# Substitutions in a nanobody against a PadR family regulator

The target is a PadR family transcriptional regulator from the TACK group: MAYERFVRKLTKENLWLYVIRVLKDKPMYGYEVKKAIKERFKFSPSTVTVYAVLYKMSREGLIRKIKSDGDTYYTLTEKGIEEFNKAKLFIDSLRNELFKN

The starting nanobody: QVQLVESGGGLVQAGGSLRLSCAASGSIGTIIAVGWYRQAPGKQRELVAVIDSGGRTAYADSVEGRSTISSDNAKNTVYLQLSSLKPEDTAVYYCNARYRDWSDPDKTLFYWGQGTQVTVSS

Modelled complex:
Amino acid sequence: MAYERFVRKLTKENLWLYVIRVLKDKPMYGYEVKKAIKERFKFSPSTVTVYAVLYKMSREGLIRKIKSDGDTYYTLTEKGIEEFNKAKLFIDSLRNELFKN
Amino acid sequence: QVQLVESGGGLVQAGGSLRLSCAASGSIGTIIAVGWYRQAPGKQRELVAVIDSGGRTAYADSVEGRSTISSDNAKNTVYLQLSSLKPEDTAVYYCNARYRDWSDPDKTLFYWGQGTQVTVSS
């Protein structure tokens, strides 16, 4: 169904947006990122998907990682915030173009 | 506007200790996290330690067991205590602070200090 595909594209397939949104509150372990996304946005990405996204985001410089207590701790970067803000501006513009009378 | 000033660097013999300070002046929000980074000549800047507003800390393997990051909120200052210093710890150390904006709690602000040189002689 087109609407369900649309929601999946904007949530699970763009998970990096939601990762940045929760990391704006504080640095987190990977398990905390997964928990925070479910709690705040009411969808539950798989553990595998969350860690794959975190790995990719680290390689892109959107977040920094540091090992602590046998797990990986993530903090947000300036580049991560800049990319998030670009996405915000794009979404705002797209909303106006698609739905403005 | 926030300015960050690092201090406490200097020349020290191997095995010695230093306490680096990152003092914030000005205030436009609530601290979210402070990270200490270092950059040796010819190398990329690396994250060494981080502390969040709840006091939770994490350390890079290279300094774990030899460093302590702490904060004094009354002084708007974050410290990095380095001990058992090695020549490979020689670098410019930078603090990076992330704040939540006072007027817009969804806005995150990043500030860097100018850096403080740590030189460890053998």

The site joins a loop around P27, strands carrying I66 and Y73, and a patch including L76 and I81. The nanobody's CDR2 faces the loop and strands, while CDR3 covers the patch. Numbering is sequential along each chain, with no antibody scheme.

Every structure and binding outcome here is computed; nothing was measured. Each variant is built from and compared with the incumbent, the best design so far. Substituted residues are the nanobody's, and their partners are the target's.

## D52L+F110I

In CDR2, D52 rests on P27 and hydrogen-bonds to Y73. In CDR3, F110 lies across L76, T77, E78 and I81. Predicted binding is much weaker, and no reliable complex emerges. Losing either the hydrogen bond or the broad ring could be responsible.

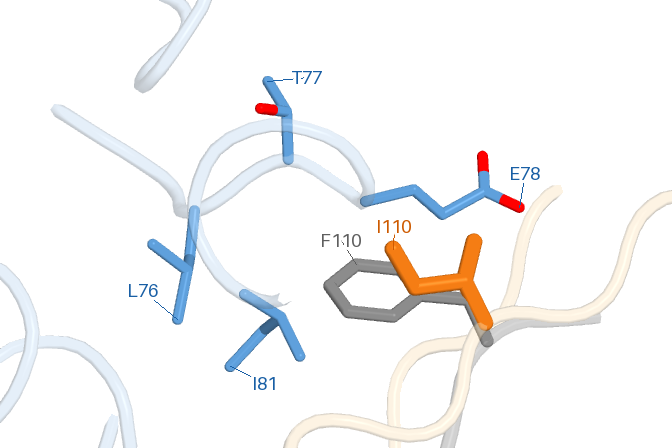
F110I beside target L76, T77, E78 and I81, overlaid on the earlier pose, with the old side chain gray, the new orange and the target blue. Each close-up shows one of several predicted models, with close polar atoms joined by dashes; the description keeps to bonds found in a majority of the models.

## R56L+R98M

R56 in CDR2 touches Y29 and Y73, hydrogen-bonds to the P27 backbone and pairs with E32, though it sits near positive K26. R98 in CDR3 touches L76 and hydrogen-bonds to the L23 backbone. The calculation disfavors the pair. L56 keeps only Y73, while M98 meets K24 and L76. The lost polar bonds may go uncompensated.

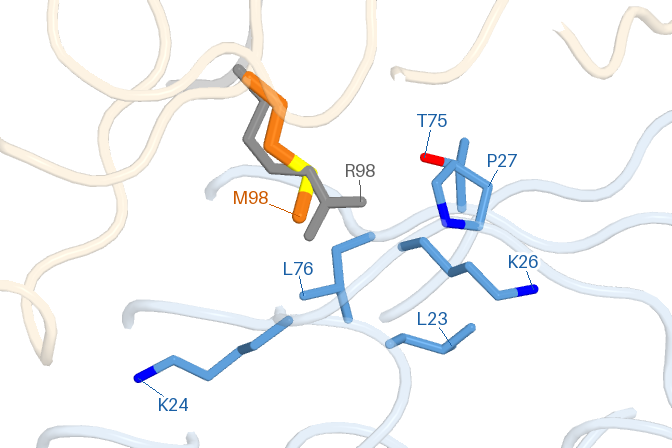
R98M near target L23, K24 and L76.

## T108Y

T108 in CDR3 sits against I81. Predicted binding is reduced. The tyrosine finds no lasting partner, and nanobody D106 loses its backbone hydrogen bond to K24, suggesting that this loop accommodates the ring poorly.

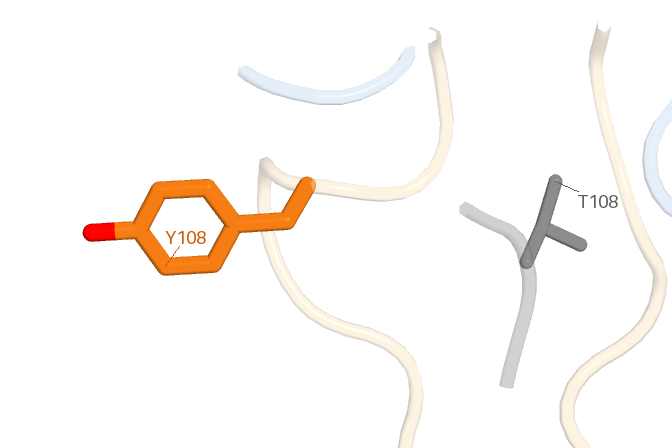
T108Y, with the old binder overlaid on the new pose and no target residue close enough to draw.

## D52F+R100L

D52 contacts P27 and Y73, and R100 in CDR3 hydrogen-bonds to the D25 backbone. This variant is strongly disfavored by the calculation, which cannot place it with confidence. Both substitutions remove hydrogen-bonding groups, a plausible cause.

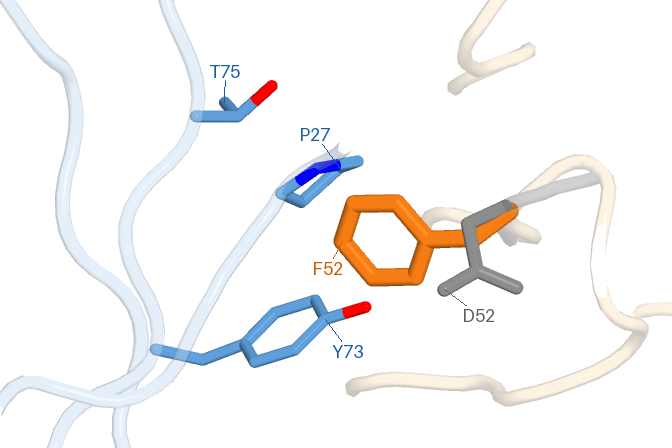
D52F overlaid on the earlier pose, near target P27, Y73 and T75.

## R98Q

R98 reaches L76 and the L23 backbone. Predicted binding is stronger, and R98Q is carried forward. Glutamine only grazes L23, K24 and L76, while nanobody framework residue Y37 gains contact with R64. A shorter, neutral, polar side chain may sit more easily beside the target's K24 and K26.

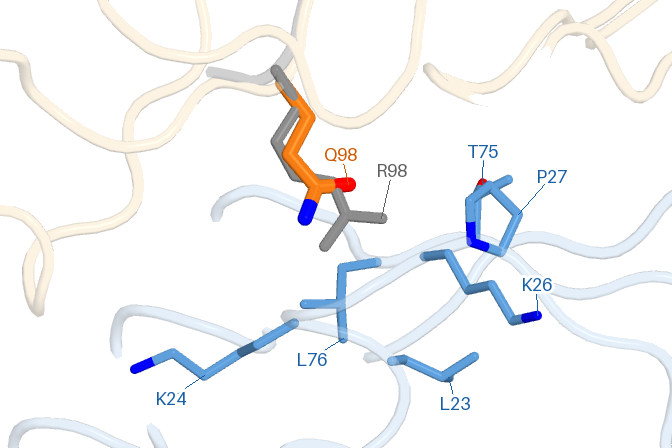
R98Q near target L23, K24, K26 and L76.

## V50M

V50 in CDR2 touches Y73. Predicted binding is essentially unchanged, so the incumbent stays. Methionine also reaches P27 and T75, and nanobody T57 and Y59 form backbone hydrogen bonds with S68 and K67. These added contacts bring no evident benefit.

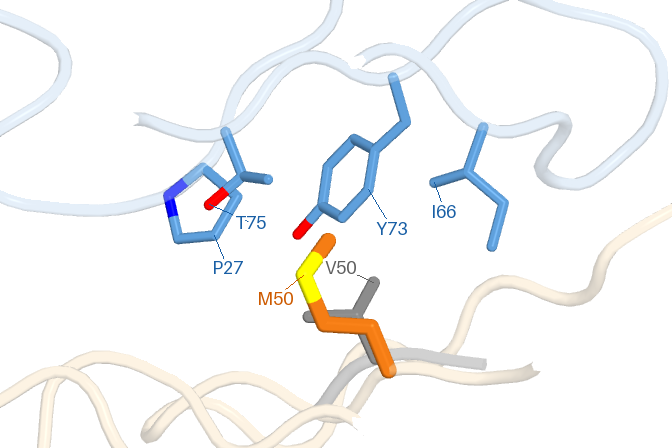
V50M among target P27, I66, Y73 and T75.

## T108Y with Q98 present

T108 still rests on I81. Here predicted binding is improved, and Y108 joins the incumbent. The ring lies against K24, L76 and I81, and nanobody Q98 hydrogen-bonds to the L76 backbone. Only R98Q separates this variant from the earlier T108Y, so the shorter residue probably makes room for the ring near L76.

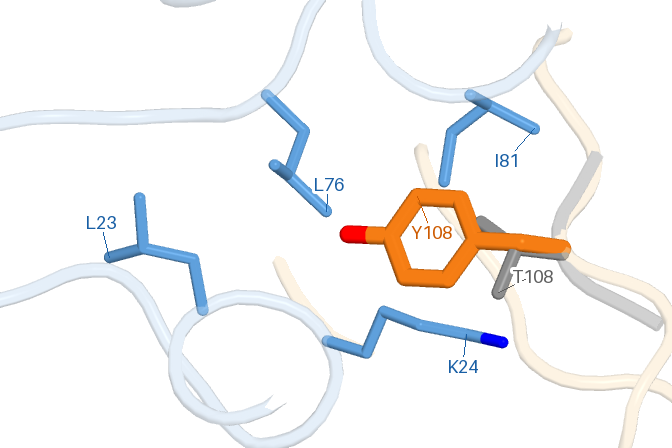
T108Y beside target K24, L76 and I81.

## V50L+R56V

V50 touches Y73, while R56 engages P27, Y29, E32 and Y73 close to K26. The calculation favors the pair, and both are kept. L50 nestles among P27, I66, Y73 and T75, V56 retains Y73, and nanobody T57 gains a backbone hydrogen bond to S68. Fuller packing, relief of repulsion from K26, or both may outweigh the lost salt bridge.

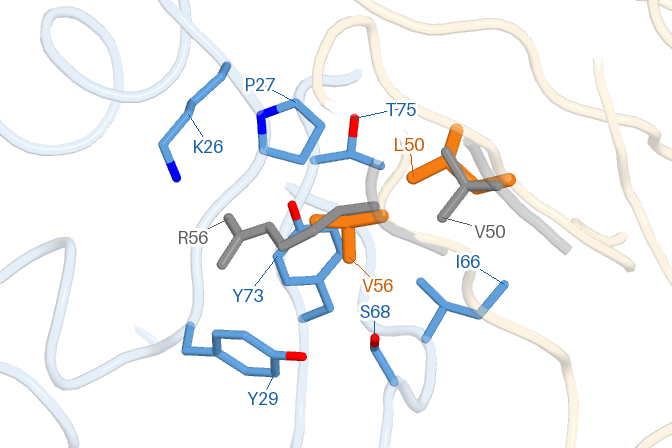
V50L+R56V near target K26, P27, I66, Y73 and T75.

## A33Y+D52Y

A33 in CDR1 and D52 both touch P27, and D52 also bonds to Y73. Predicted binding is far weaker, with no dependable pose. Two large rings may crowd the proline.

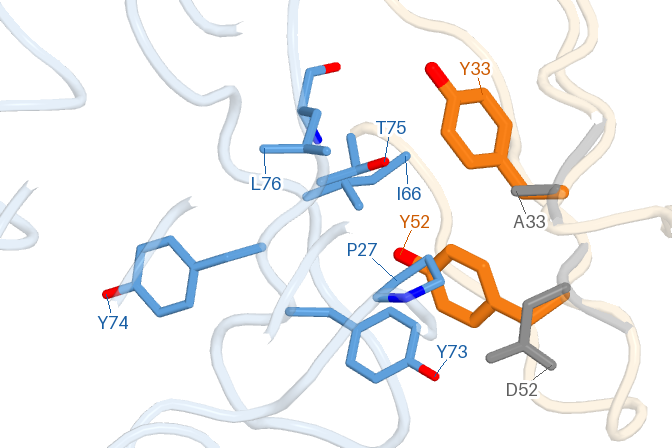
A33Y+D52Y overlaid on the earlier pose, near target P27 and Y73.

## P105T+F110W

P105 in CDR3 has no stable partner, while F110 covers L76, T77, E78 and I81. Predicted binding is reduced. T105 merely brushes K24, and W110 misses I81. The larger ring may fit poorly, though removing proline could also loosen the loop.

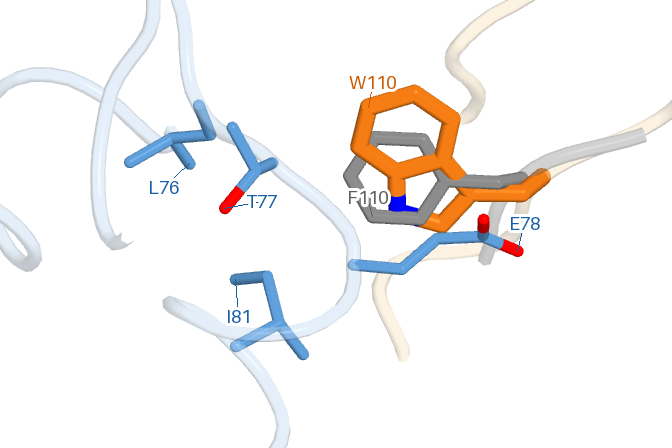
F110W beside target L76, T77, E78 and I81.

## L50F+Y59S

L50 contacts P27, I66, Y73 and T75, and Y59 in CDR2 shares a backbone hydrogen bond with K67. The calculation strongly disfavors this combination. Position 50 and nanobody A33 both lose P27. S59 lets go of K67, as does the salt bridge from nanobody D61. Either substitution could have shifted CDR2.

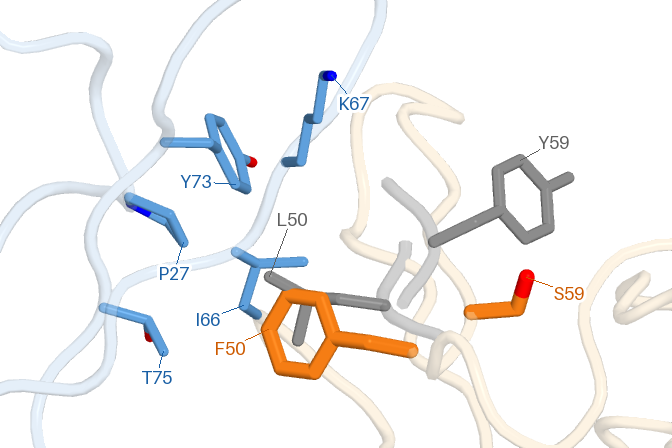
L50F+Y59S near target P27, I66, K67 and Y73.

## L50V+A58G

L50 spans P27, I66, Y73 and T75, while A58 in CDR2 sits on I66 and S68. Predicted binding is much reduced. Valine keeps only I66 and Y73, and glycine scarcely meets the strand. Trimming both side chains probably leaves the interface underfilled.

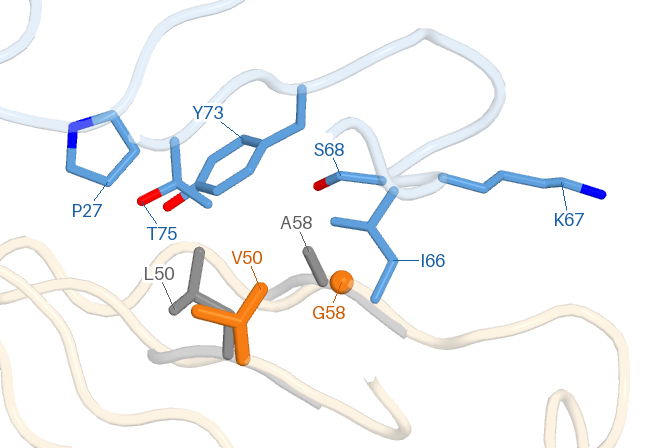
L50V+A58G near target P27, I66, S68 and Y73.

## V56W+D106M

V56 leans on Y73, and D106 in CDR3 now lies against K88. The result is far weaker predicted binding. W56 hardly touches Y73, while M106 meets F84 and the K24 backbone. The L50 contact with I66 and the D61 salt bridge to K67 disappear. Bulk at 56 or lost charge near K88 could contribute.

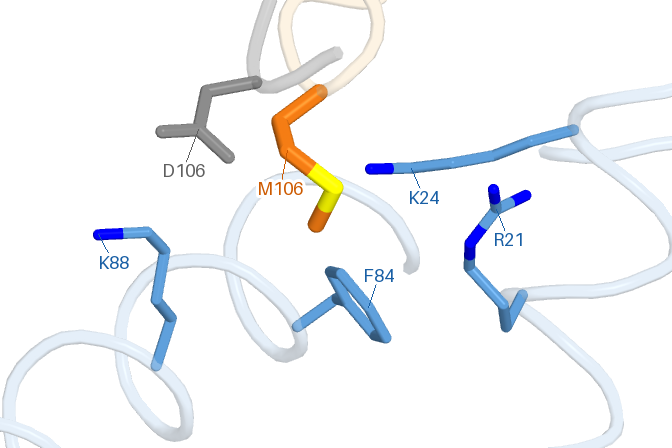
D106M near target R21, K24, F84 and K88.

## T57I+R100N

T57 hydrogen-bonds to S68 through its backbone. R100 now forms a salt bridge with D25, despite nearby R21. The pair is disfavored by the calculation. I57 preserves the backbone bond, but N100 has no steady partner, making the lost salt bridge the likelier cause.

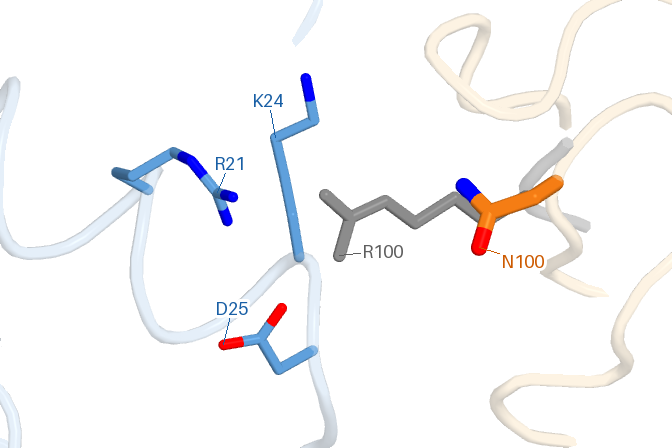
R100N near target R21, K24 and D25.

## D52I+V56L

D52 contacts P27 and Y73, and V56 also touches Y73. Predicted binding is far weaker, and the pose is uncertain. Isoleucine cannot supply aspartate's hydrogen bond, although L56 may share responsibility.

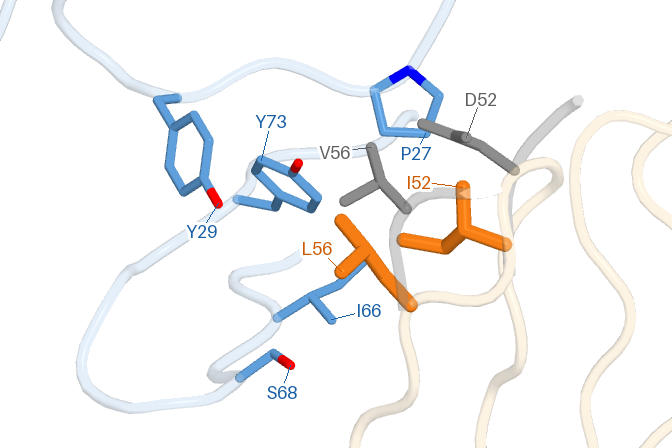
D52I+V56L near target P27, Y29 and Y73.

## F110Y

F110 spans L76, T77, E78 and I81. Adding a hydroxyl makes predicted binding weaker. Tyrosine retains only E78 and I81, suggesting that the polar tip displaces the ring from L76 and T77.

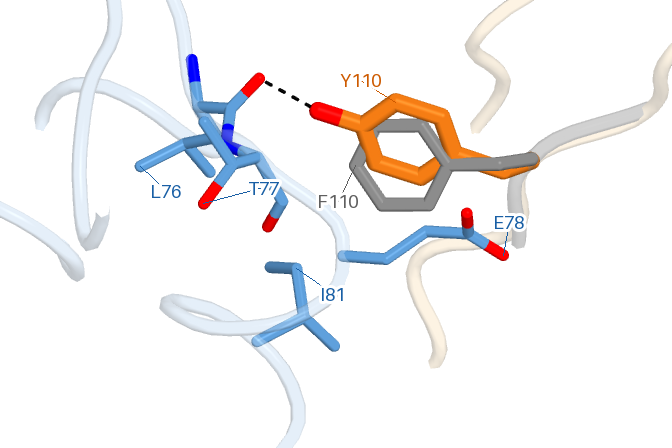
F110Y beside target L76, T77, E78 and I81.

## F110L

F110 covers the same patch from L76 to I81. Predicted binding is reduced with leucine. It misses L76, and nanobody Q98 trades its hydrogen bond to T75 for bonds to the L23 and K24 backbones. Leucine seems too small to cover the patch.

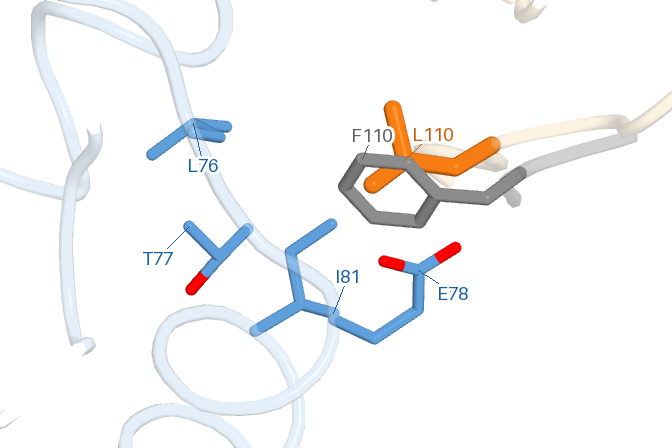
F110L beside target L76, T77, E78 and I81.

## D52W

D52 sits on P27 and hydrogen-bonds to Y73. Tryptophan is heavily disfavored by the calculation and yields no trustworthy pose. Position 52 alone can therefore disrupt the modelled complex, perhaps through crowding, the lost bond, or both.

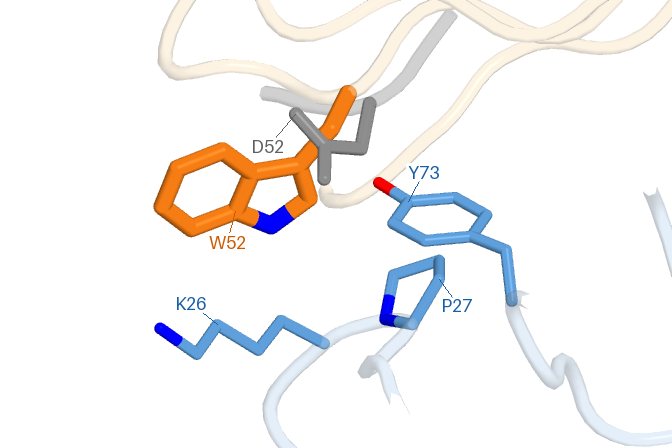
D52W near target K26, P27 and Y73.

## T57V+Y59R

T57 and Y59 form backbone hydrogen bonds with S68 and K67. Predicted binding is about the same, and the incumbent stays. Both bonds survive, although L50 loses P27 and I66. Bonding through the backbone may explain the tolerance for these side chains.

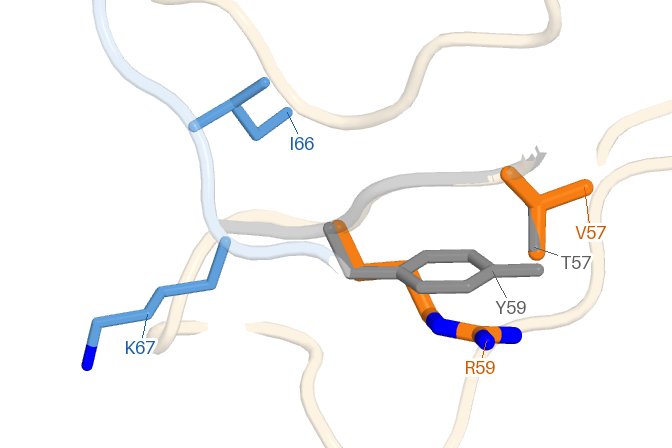
T57V+Y59R near target I66 and K67.

## The final design

The best design carries V50L+R56V+R98Q+T108Y: QVQLVESGGGLVQAGGSLRLSCAASGSIGTIIAVGWYRQAPGKQRELVALIDSGGVTAYADSVEGRSTISSDNAKNTVYLQLSSLKPEDTAVYYCNAQYRDWSDPDKYLFYWGQGTQVTVSS

Its predicted binding is much stronger than the starting nanobody's, and its interface is modelled with confidence.

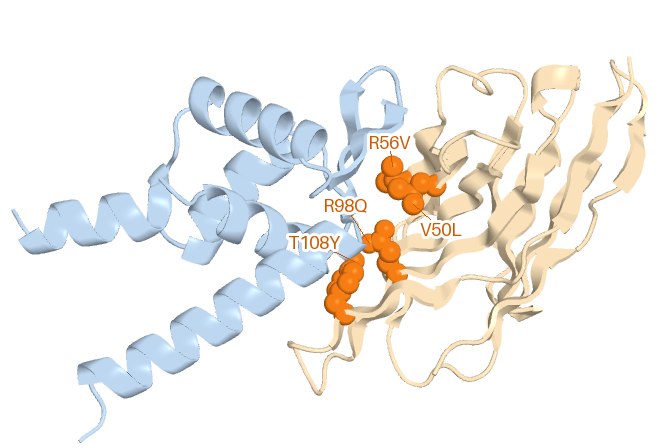
The final complex, with the target pale blue, the nanobody pale orange and the substituted side chains as orange spheres.

## What this target wants

Around the target's P27, I66 and Y73, the predictions favor close packing by modest side chains: A33, L50, V56 and A58. L50 and V56 arrived together, so neither earns separate credit. D52 appears especially important, since every variant putting a hydrophobic or aromatic residue there loses a reliable pose. Nanobody positions 57 and 59 bond to the strand through their backbones and tolerate some change.

Over the target's L76 and I81, the predictions favor F110 and Y108, the latter with glutamine rather than arginine at 98. R100 and D61 add salt bridges to the target's D25 and K67, though neither was changed alone.

The predictions argue against replacing D52 with nonpolar bulk, shrinking 50 and 58 together, or putting tyrosine or leucine at 110. Variants with large rings at 33, 50 or 56, or tryptophan at 110, are also disfavored, though each carried a second substitution.